Side-chain swaps in an antibody Fv against a DUF5615 protein

The target is a DUF5615 domain-containing protein from the Microgenomates group.

Target sequence: MSKKLKFIADESLEYSIVLWLRKLNYDVIAIAEDFPSLEDERVLEKATQETRIIITNDKDFGDLIFLKQLPHKGVVLLRFRTEVVKTKIKFLKSFLKNYSNKIINKFTVIDESKIRIRKSEDS

Starting Fv, numbered sequentially along each chain: VH: EVQLLESGGGLVQPGGSLRLSCAASGFTFSTYLMAWVRQAPGKGLEWVSRISPDSVRIHYADSVKGRFTISRDNSKNTLYLQMNSLRAEDTAVYYCAGYEPPKRKRSSGSSHRRFQHWGQGTLVTVSS VL: DIQMTQSPSSLSASVGDRVTITCRASQSISKGLAWYQQKPGKAPKLLIYKASKLQTGVPSRFSGSGSGTEFSLTISGLQPDDFATYYCQQQDGYSSTFGQGTKVEIK

Predicted structure:
């Protein structure tokens, strides 16, 4: 009965990944659909207000969290070298299976070789 | 060329129902976010509803929530609006409109055009 | 829903005039605002998106500015083809509400 995670996908995330997350019954807001002119700081603010984890390819969210120290409810930053969406989905599937309960309020970076999870207070 | 063609308007009594259709051509309908916008005679534009390409995210104006249902059939390139419990204030020309979210965007700016494609409208009259 | 308030509701102007239409949002919408032109009996036409970006094919005499809650559309050197009704629309929310419209008429 636990509810699946809630995400907000910024405009950098491939739309087919948004569709895939929704097929798995995750609650995903896509900025490209509902807020197409929203700047990254306002995306972060909205995610915080709605208790959503940001999923993004845009490394600039790291600056918002660590340099500007803005509050968040979790960020998942994709740093894959590949641009092949099918490959990204394979990694994301394994990641969500194994880490979905460990990423709330954390800044998480995922690439082809490893997963790095940081608390915003420790960075 | 892009075309959006609404149909299904007409005269209906209060409390009645009507289903509008919007046939799309000249673009990849299945990647478009679609909307209904209405305009009462002599009045301004009123957004009615919006549906995501996959039909998972749907939003309604407060004035129509619970009475109207937006849907789409991507295999037929068609947008629908089911209108139930119609009221006199629902009398309007109903426009189909759409825009395409980007499939992928690099981090450098740019935004989507909103409602860059519009149909010609179909008239719905709710009267005794 | 976010309310959008346009002013003025109508204005009279001559060819060659500079006119400015304003739009105010009931809460911040960042740059999530579009402007549309509508002529009688026709569907609306997109002019400006993201507050200030000109849609392809729209003459450069149209410009938009603003962010947050205050926005404007300016027509520099009004032409006969510009006499129409103009609407703002907020696009930073689950709803996509329009302003009430501004009718630009020949003086």
């Amino acid at each position: 009965m636990s509810k699946k995670l809630k995400f907000i996908a910024d405009e950098s995330l491939e739309y087919s990944i948004v569709l895939w997350l929704r097929k798995l019954n995750y609650d995903v807001i896509a900025i490209a659909e509902d807020f197409p002119s929203l700047e990254d700081e306002r995306v972060l603010e909205k995610a915080t207000q709605e208790t959503r984890i940001i999923i993004t390819n845009d490394k600039d969210f790291g600056d918002l969290i660590f340099l500007k120290q803005l509050p968040h409810k979790g960020v998942v930053l994709l740093r894959f070298r590949t641009e092949v969406v099918k490959t990204k989905i394979k990694f994301l599937k394994s990641f969500l299976k194994n880490y979905s309960n460990k990423i709330i309020n954390k800044f998480t970076v995922i690439d082809e070789s490893k997963i790095r999870i940081r608390k915003s207070e420790d960075s | 060329e892009v075309q959006l063609l609404e149909s299904g308007g007409g005269l209906v009594q209060p409390g009645g129902s009507l289903r509008l259709s919007c046939a799309a051509s000249g673009f990849t309908f299945s990647t478009y976010l679609m909307a209904w916008v209405r305009q009462a005679p002599g009045k301004g534009l009123e957004w009615v509803s919006r549906i995501s390409p996959d039909s998972v995210r749907i939003h309604y104006a407060d004035s129509v929530k619970g009475r109207f249902t937006i849907s789409r059939d991507n295999s037929k390139n068609t947008l629908y609006l089911q209108m139930n419990s119609l009221r006199a204030e629902d009398t309007a020309v109903y426009y189909c409109a759409g825009y395409e979210p980007p499939k992928r965007k690099r981090s450098s700016g740019s935004s989507h055009r909103r409602f860059q494609h519009w149909g010609q409208g179909t008239l719905v009259t709710v009267s005794s | 829903d976010i309310q959008m308030t346009q002013s003025p509701s109508s204005l009279s102007a001559s060819v060659g005039d500079r006119v400015t239409i304003t739009c105010r949002a009931s809460q911040s919408i960042s740059k999530g605002l579009a402007w549309y032109q509508q002529k009688p009996g026709k569907a609306p036409k997109l002019l400006i998106y993201k507050a200030s970006k000109l849609q392809t094919g729209v003459p450069s005499r149209f410009s938009g500015s603003g962010s947050g809650t205050e926005f404007s559309l300016t027509i520099s050197g009004l032409q006969p083809d510009d006499f129409a009704t103009y609407y703002c629309q907020q696009q930073d929310g689950y709803s996509s509400t329009f302003g009430q419209g501004t009718k630009v008429e020949i003086k």

Nothing here is measured: all structures and outcomes are computed predictions.

1. Problem: VH Ser107 has no lasting contact with the target. Does swapping it to Asp compromise recognition? Solution: No, predicted recognition is about the same. Asp also finds no partner, so the starting design remains the parent sequence.

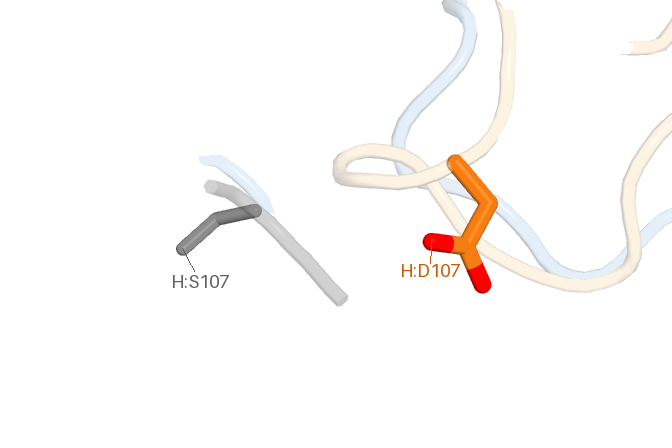
VH Ser107 to Asp, overlaid with no target residue nearby; close-ups show old side chains gray, new ones orange and target residues blue. Dashes in these pictures mark polar contacts in a single prediction; the text follows the consensus of the predictions, so the two can differ.

2. Problem: VH Lys103 shares a backbone hydrogen bond with target Tyr15, VH Ser107 is free, and VL Gln91 grazes target Asp34 to Pro36. Would Lys103 to Met, Ser107 to Tyr and Gln91 to Lys bind weaker than the parent sequence, or stronger? Solution: Probably neither; predicted binding is roughly equal, and the candidate is dropped. Tyr107 meets target Ser12 and Asn57, and Lys91 meets Pro36, but the lost Tyr15 bond may offset this.

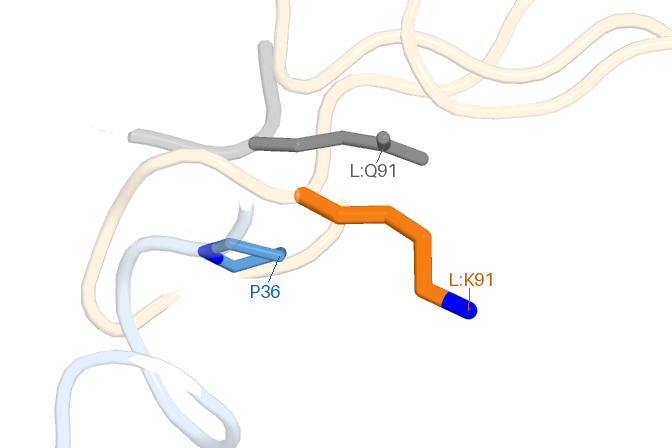
VL Gln91 to Lys, with target Pro36.

3. Problem: VH Pro53 rests against target Tyr15. Does the Pro53 to His variant show enhanced affinity? Solution: No, predicted affinity is greatly diminished, and no reliable binding pose emerges. This spot may need proline's small size or its restraint on the CDR-H2 loop.

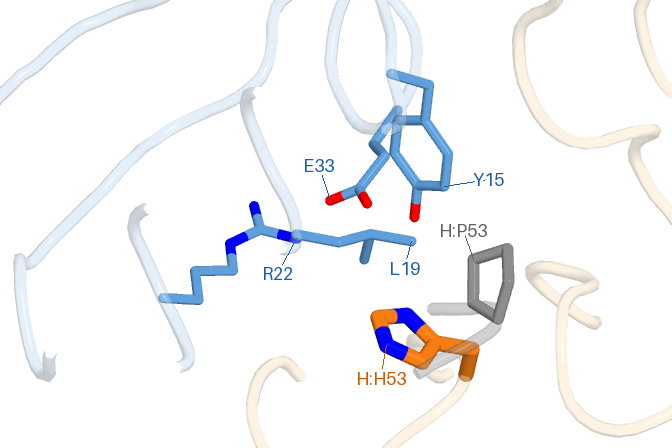
VH Pro53 to His, with target Tyr15, Leu19, Arg22 and Glu33.

4. Problem: VH Arg57 forms salt bridges with target Asp27 and Asp34, despite nearby Arg22 and Arg52. VH Tyr99 hydrogen-bonds to the target's Glu33 backbone. Would Arg57 to Tyr with Tyr99 to Met change binding? Solution: Yes, it is predicted to be far weaker, with no dependable pose. Losing the charge between two aspartates is a plausible cause, though either swap could be responsible.

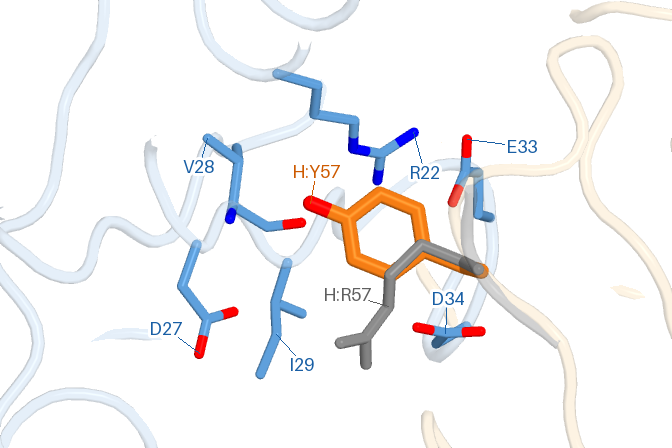
VH Arg57 to Tyr, laid onto the parent pose, with target Arg22, Asp27 and Asp34.

5. Problem: VH Pro53 touches target Tyr15, while VL Tyr94 covers target Ile29, Asp34 and Phe35 and hydrogen-bonds to Glu50. Do Pro53 to Leu and Tyr94 to Asn compromise recognition? Solution: Yes, predicted recognition is severely compromised, and the Fv cannot be placed reliably. Small, polar Asn probably covers that patch poorly, but replacing the proline may be enough alone.

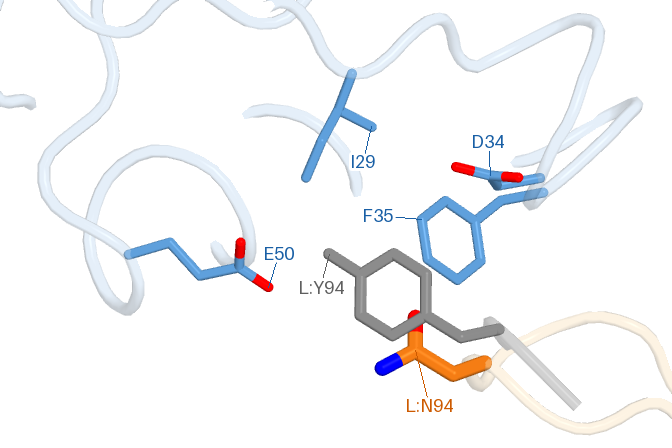
VL Tyr94 to Asn, with target Ile29, Asp34, Phe35 and Glu50.

6. Problem: VH Val56 leans on target Arg22, and VH Tyr99 bonds to the target's Glu33 backbone. Would Val56 to Leu with Tyr99 to Phe bind weaker, or stronger? Solution: The prediction is roughly equal, so the parent sequence stays. Leu keeps the Arg22 contact, while Phe only brushes Glu33, suggesting that the tyrosine hydroxyl is dispensable.

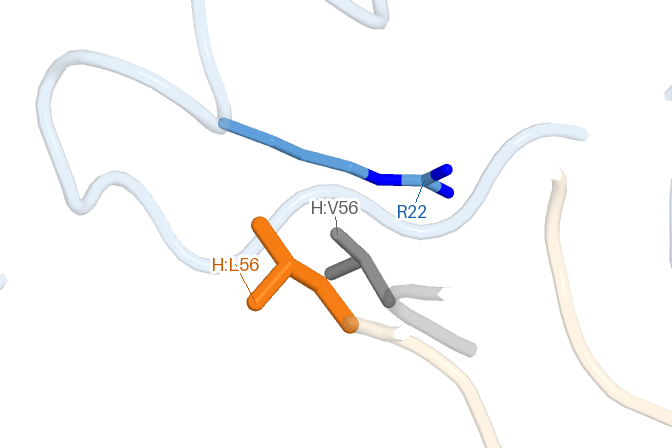
VH Val56 to Leu, with target Arg22.

7. Problem: VH Pro101 touches target Ala32. Does the Pro101 to Val variant show enhanced affinity? Solution: Yes, predicted affinity is greatly enhanced, and this becomes the parent sequence. Val nestles against target Tyr15, Ala32 and Glu33. VH Lys105 now reaches target Glu11, and VL Asp92 pairs with target Arg42, although a few VL contacts lapse. The branched side chain probably fills the space better, and removing a proline may let CDR-H3 settle differently.

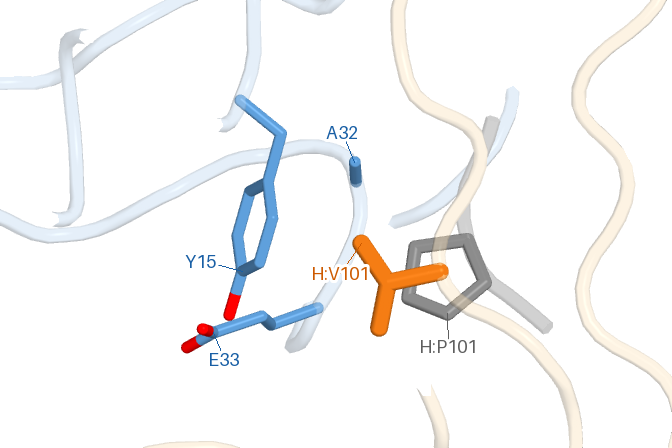
VH Pro101 to Val, with target Tyr15, Ala32 and Glu33.

8. Problem: VH Lys103 holds target Tyr15 through the backbone alone, and VH Lys105 has a backbone bond and a salt bridge to target Glu11. Would Lys103 to Tyr with Lys105 to Arg change binding? Solution: Yes, it is predicted to be stronger, and both swaps join the parent sequence. Tyr keeps the backbone bond, lies along target Glu14, Tyr15 and Ser16, and hydrogen-bonds to Ser16. Arg bridges both Glu11 and Asp40, as its broad charged tip allows. Either swap or both may explain the gain.

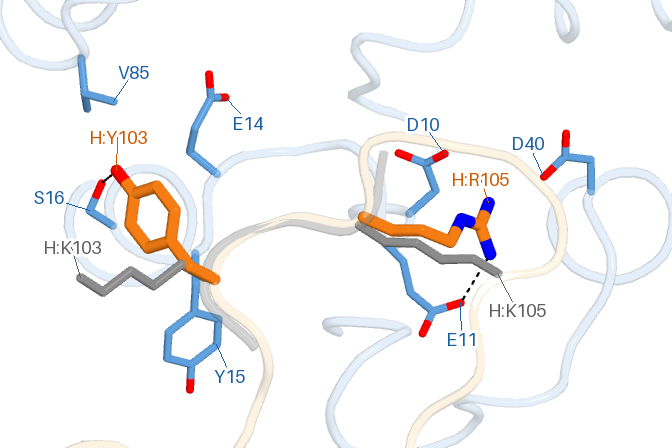
VH Lys103 to Tyr and Lys105 to Arg, with target Glu11, Glu14, Tyr15, Ser16 and Asp40.

9. Problem: VH His59 skims target Asp34, and VH Arg105 pairs with target Glu11 and Asp40. Do His59 to Tyr and Arg105 to Asn compromise recognition? Solution: Yes, predicted recognition suffers, and neither is kept. Tyr gains a hydrogen bond to Asp34, but VH Arg57 loses its salt bridge there. Asn makes no lasting contact, probably being too short for this acidic patch.

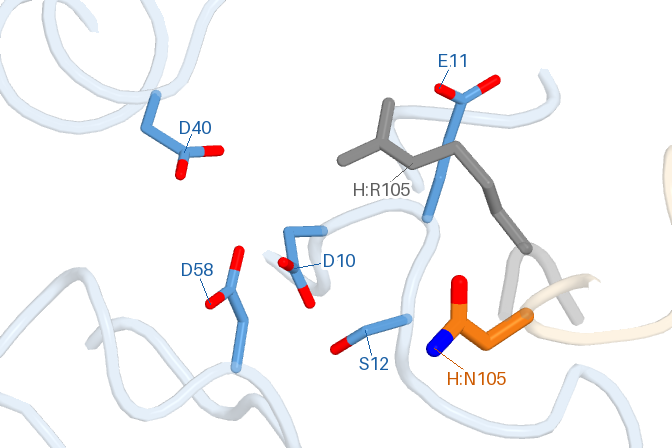
VH Arg105 to Asn, with target Asp10, Glu11, Asp40 and Asp58.

10. Problem: VH Tyr103 lies along target Glu14 to Ser16, VL Asp92 touches target Phe35, and VL Tyr94 spans target Ile29, Asp34, Phe35 and Glu50. Would Tyr103 to Leu, Asp92 to Tyr and Tyr94 to Phe bind weaker, or stronger? Solution: Much weaker, by prediction. Leu keeps only the backbone bond, Tyr92 meets target Leu38, and Phe retains just Asp34 and Phe35. VH Val101 also loses target Ala32 and Glu33, so a loosened CDR-H3 may contribute.

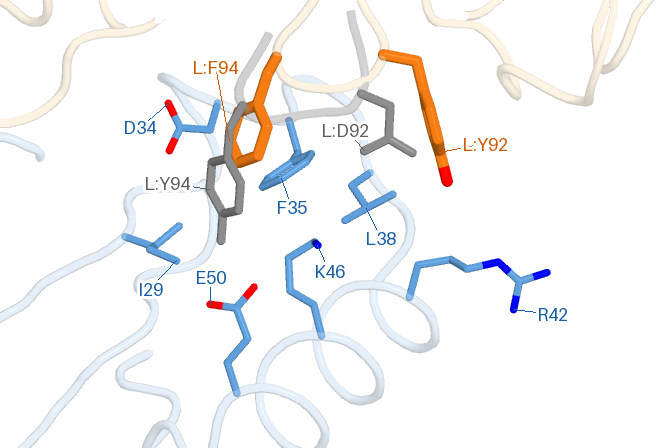
VL Asp92 to Tyr and Tyr94 to Phe, with target Ile29, Asp34, Phe35, Leu38 and Glu50.

11. Problem: VL Gln91 grazes target Asp34 to Pro36, VL Gly93 shares a backbone bond with Asp34, and VL Tyr94 covers its patch while bonding to target Glu50. Do Gln91 to Trp, Gly93 to Ser and Tyr94 to Phe enhance affinity? Solution: Yes, predicted affinity is enhanced, and all three enter the parent sequence. Trp lies against target Pro36, a favorable kind of ring pairing, while Ser makes little contact. Phe covers target Ile29, Asp34, Phe35 and Glu50. No swap earns sole credit, but Phe94 alone seems unlikely to explain the previous candidate's drop.

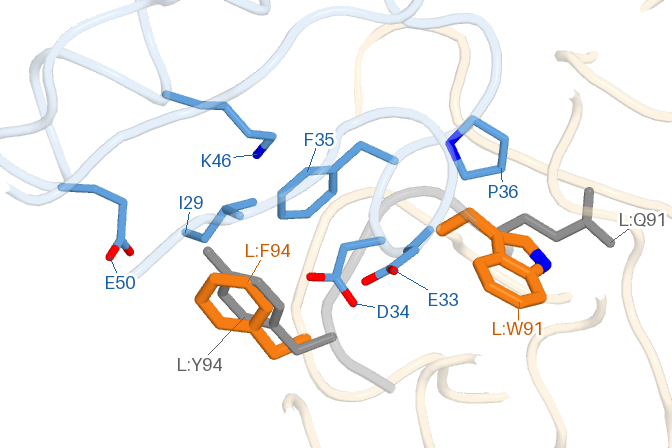
VL Gln91 to Trp and Tyr94 to Phe, with target Ile29, Asp34, Phe35, Pro36 and Glu50.

12. Problem: VH Arg105 bridges target Glu11 and Asp40, VH Ser108 brushes target Asp60, and VL Lys50 contacts target Ser37 and Glu39. Would Arg105 to Tyr, Ser108 to Lys and Lys50 to His change binding? Solution: No, the prediction is essentially unchanged, and the parent sequence stands. Tyr keeps the packing and backbone bond at Glu11, and His holds Ser37 and Glu39. Lys108 pairs with target Asp40, Asp58 and Asp60, perhaps making up for the arginine's charge.

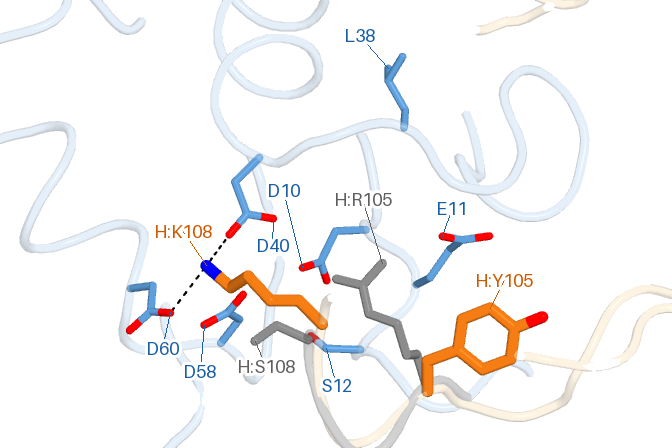
VH Arg105 to Tyr and Ser108 to Lys, with target Glu11, Asp40, Asp58 and Asp60.

13. Problem: VH Tyr103 engages target Glu14 to Ser16, VH Arg104 bridges target Glu14 and Glu83, and VL Ser93 skims target Asp34 and Phe35. Do Tyr103 to Thr, Arg104 to Thr and Ser93 to Val compromise recognition? Solution: Yes, severely in the model, and the pose shifts. Val gains Phe35, but both threonines scarcely reach the target, and VH Arg105 loses its backbone bond to target Glu11. The loop probably needs longer side chains here.

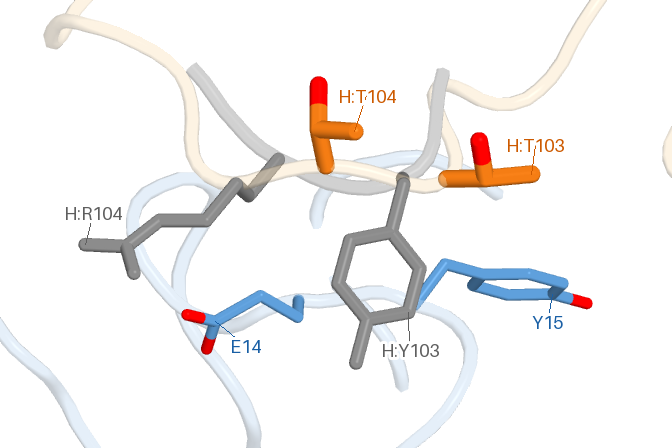
VH Tyr103 to Thr and Arg104 to Thr, overlaid, with target Glu14 and Tyr15.

14. Problem: VH Leu33 touches target Glu33, VL Ser93 makes little contact, and VL Phe94 covers target Ile29, Asp34, Phe35 and Glu50. Would Leu33 to Phe, Ser93 to Gly and Phe94 to Ile bind weaker, or stronger? Solution: Far weaker is the prediction, with no trustworthy pose. Gly93 served in earlier parent sequences, so crowding at VH 33 or loss of the ring at VL 94 seems the likelier cause.

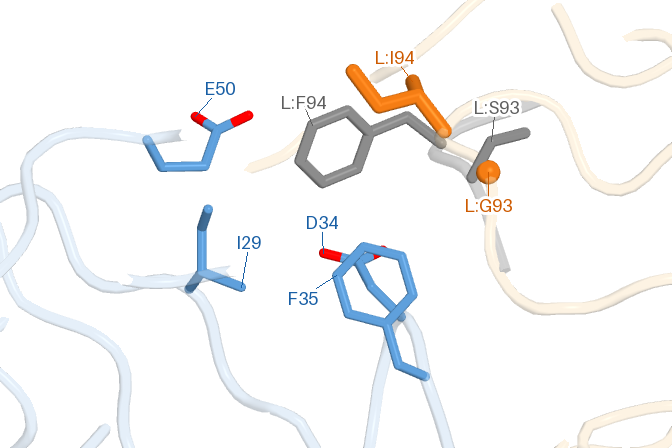
VL Ser93 to Gly and Phe94 to Ile, laid onto the parent pose, with target Ile29, Asp34, Phe35 and Glu50.

15. Problem: VH Arg57 pairs with target Asp27 and Asp34, and VH Arg105 with target Glu11 and Asp40. Do Arg57 to Tyr and Arg105 to Thr enhance affinity? Solution: No, predicted affinity is greatly diminished. Tyr hydrogen-bonds to target Asp27 and the Val28 backbone, while Thr loses contact. These neutral bonds apparently cannot make up for the salt bridges lost at both sites.

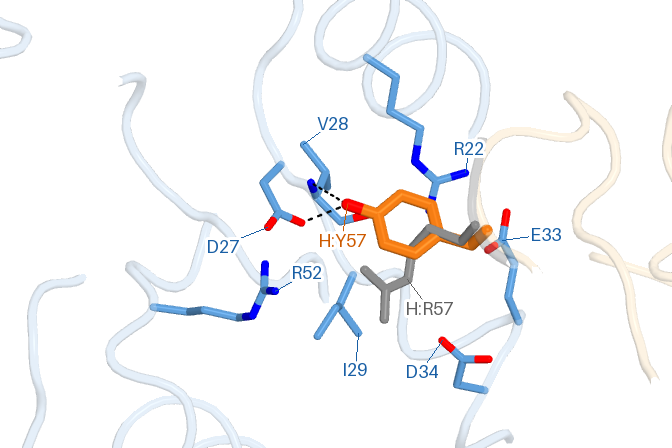
VH Arg57 to Tyr, with target Arg22, Asp27, Val28 and Asp34.

16. Problem: VH Pro53 touches target Tyr15 and Glu33, VH Arg104 bridges target Glu14 and Glu83, and VH Arg114 holds target Glu11, Ala32 and Pro36. Would Pro53 to Met, Arg104 to Lys and Arg114 to Tyr change binding? Solution: Yes, it is predicted to be far weaker. Met keeps only Tyr15, and Tyr only Pro36. Lys finds no steady partner, hinting that charge alone is insufficient at VH 104, though the three effects cannot be separated.

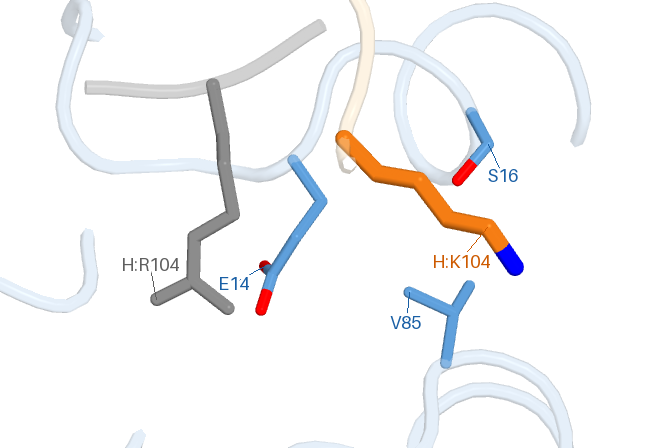
VH Arg104 to Lys, overlaid, with target Glu14, Ser16 and Val85.

The best design is candidate 11, predicted to bind far better than the start, with a confidently modelled interface. It carries VH Val101, Tyr103 and Arg105, and VL Trp91, Ser93 and Phe94.

Final Fv: VH: EVQLLESGGGLVQPGGSLRLSCAASGFTFSTYLMAWVRQAPGKGLEWVSRISPDSVRIHYADSVKGRFTISRDNSKNTLYLQMNSLRAEDTAVYYCAGYEVPYRRRSSGSSHRRFQHWGQGTLVTVSS VL: DIQMTQSPSSLSASVGDRVTITCRASQSISKGLAWYQQKPGKAPKLLIYKASKLQTGVPSRFSGSGSGTEFSLTISGLQPDDFATYYCQQWDSFSSTFGQGTKVEIK

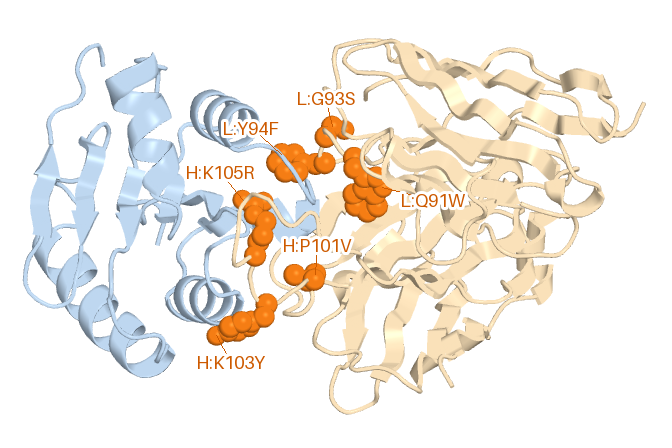
The final complex, target pale blue and Fv pale orange, with changed side chains as orange spheres.

What does this target want? The predictions favor positive charges facing its acidic residues: VH Arg50 and Arg57 at target Asp34 and Asp27, and VH Arg104, Arg105, Arg106 and Arg114 around target Glu11, Glu14, Asp40 and Glu83. In return, VH Asp54 answers target Arg22, and VL Asp92 answers target Arg42 and Lys46.

They also favor close packing. Val at VH 101, against target Tyr15, Ala32 and Glu33, is the one gain traced to a single swap. The best models have aromatic rings at VH 103 beside target Glu14 to Ser16, at VL 91 on target Pro36, and at VL 94 over target Ile29 and Phe35.

The predictions argue against replacing VH Pro53. Less certainly, since these swaps come in groups, they disfavor giving up VH Arg57 or Arg104, placing short polar residues at VH 103 to 105, and removing the ring at VL 94.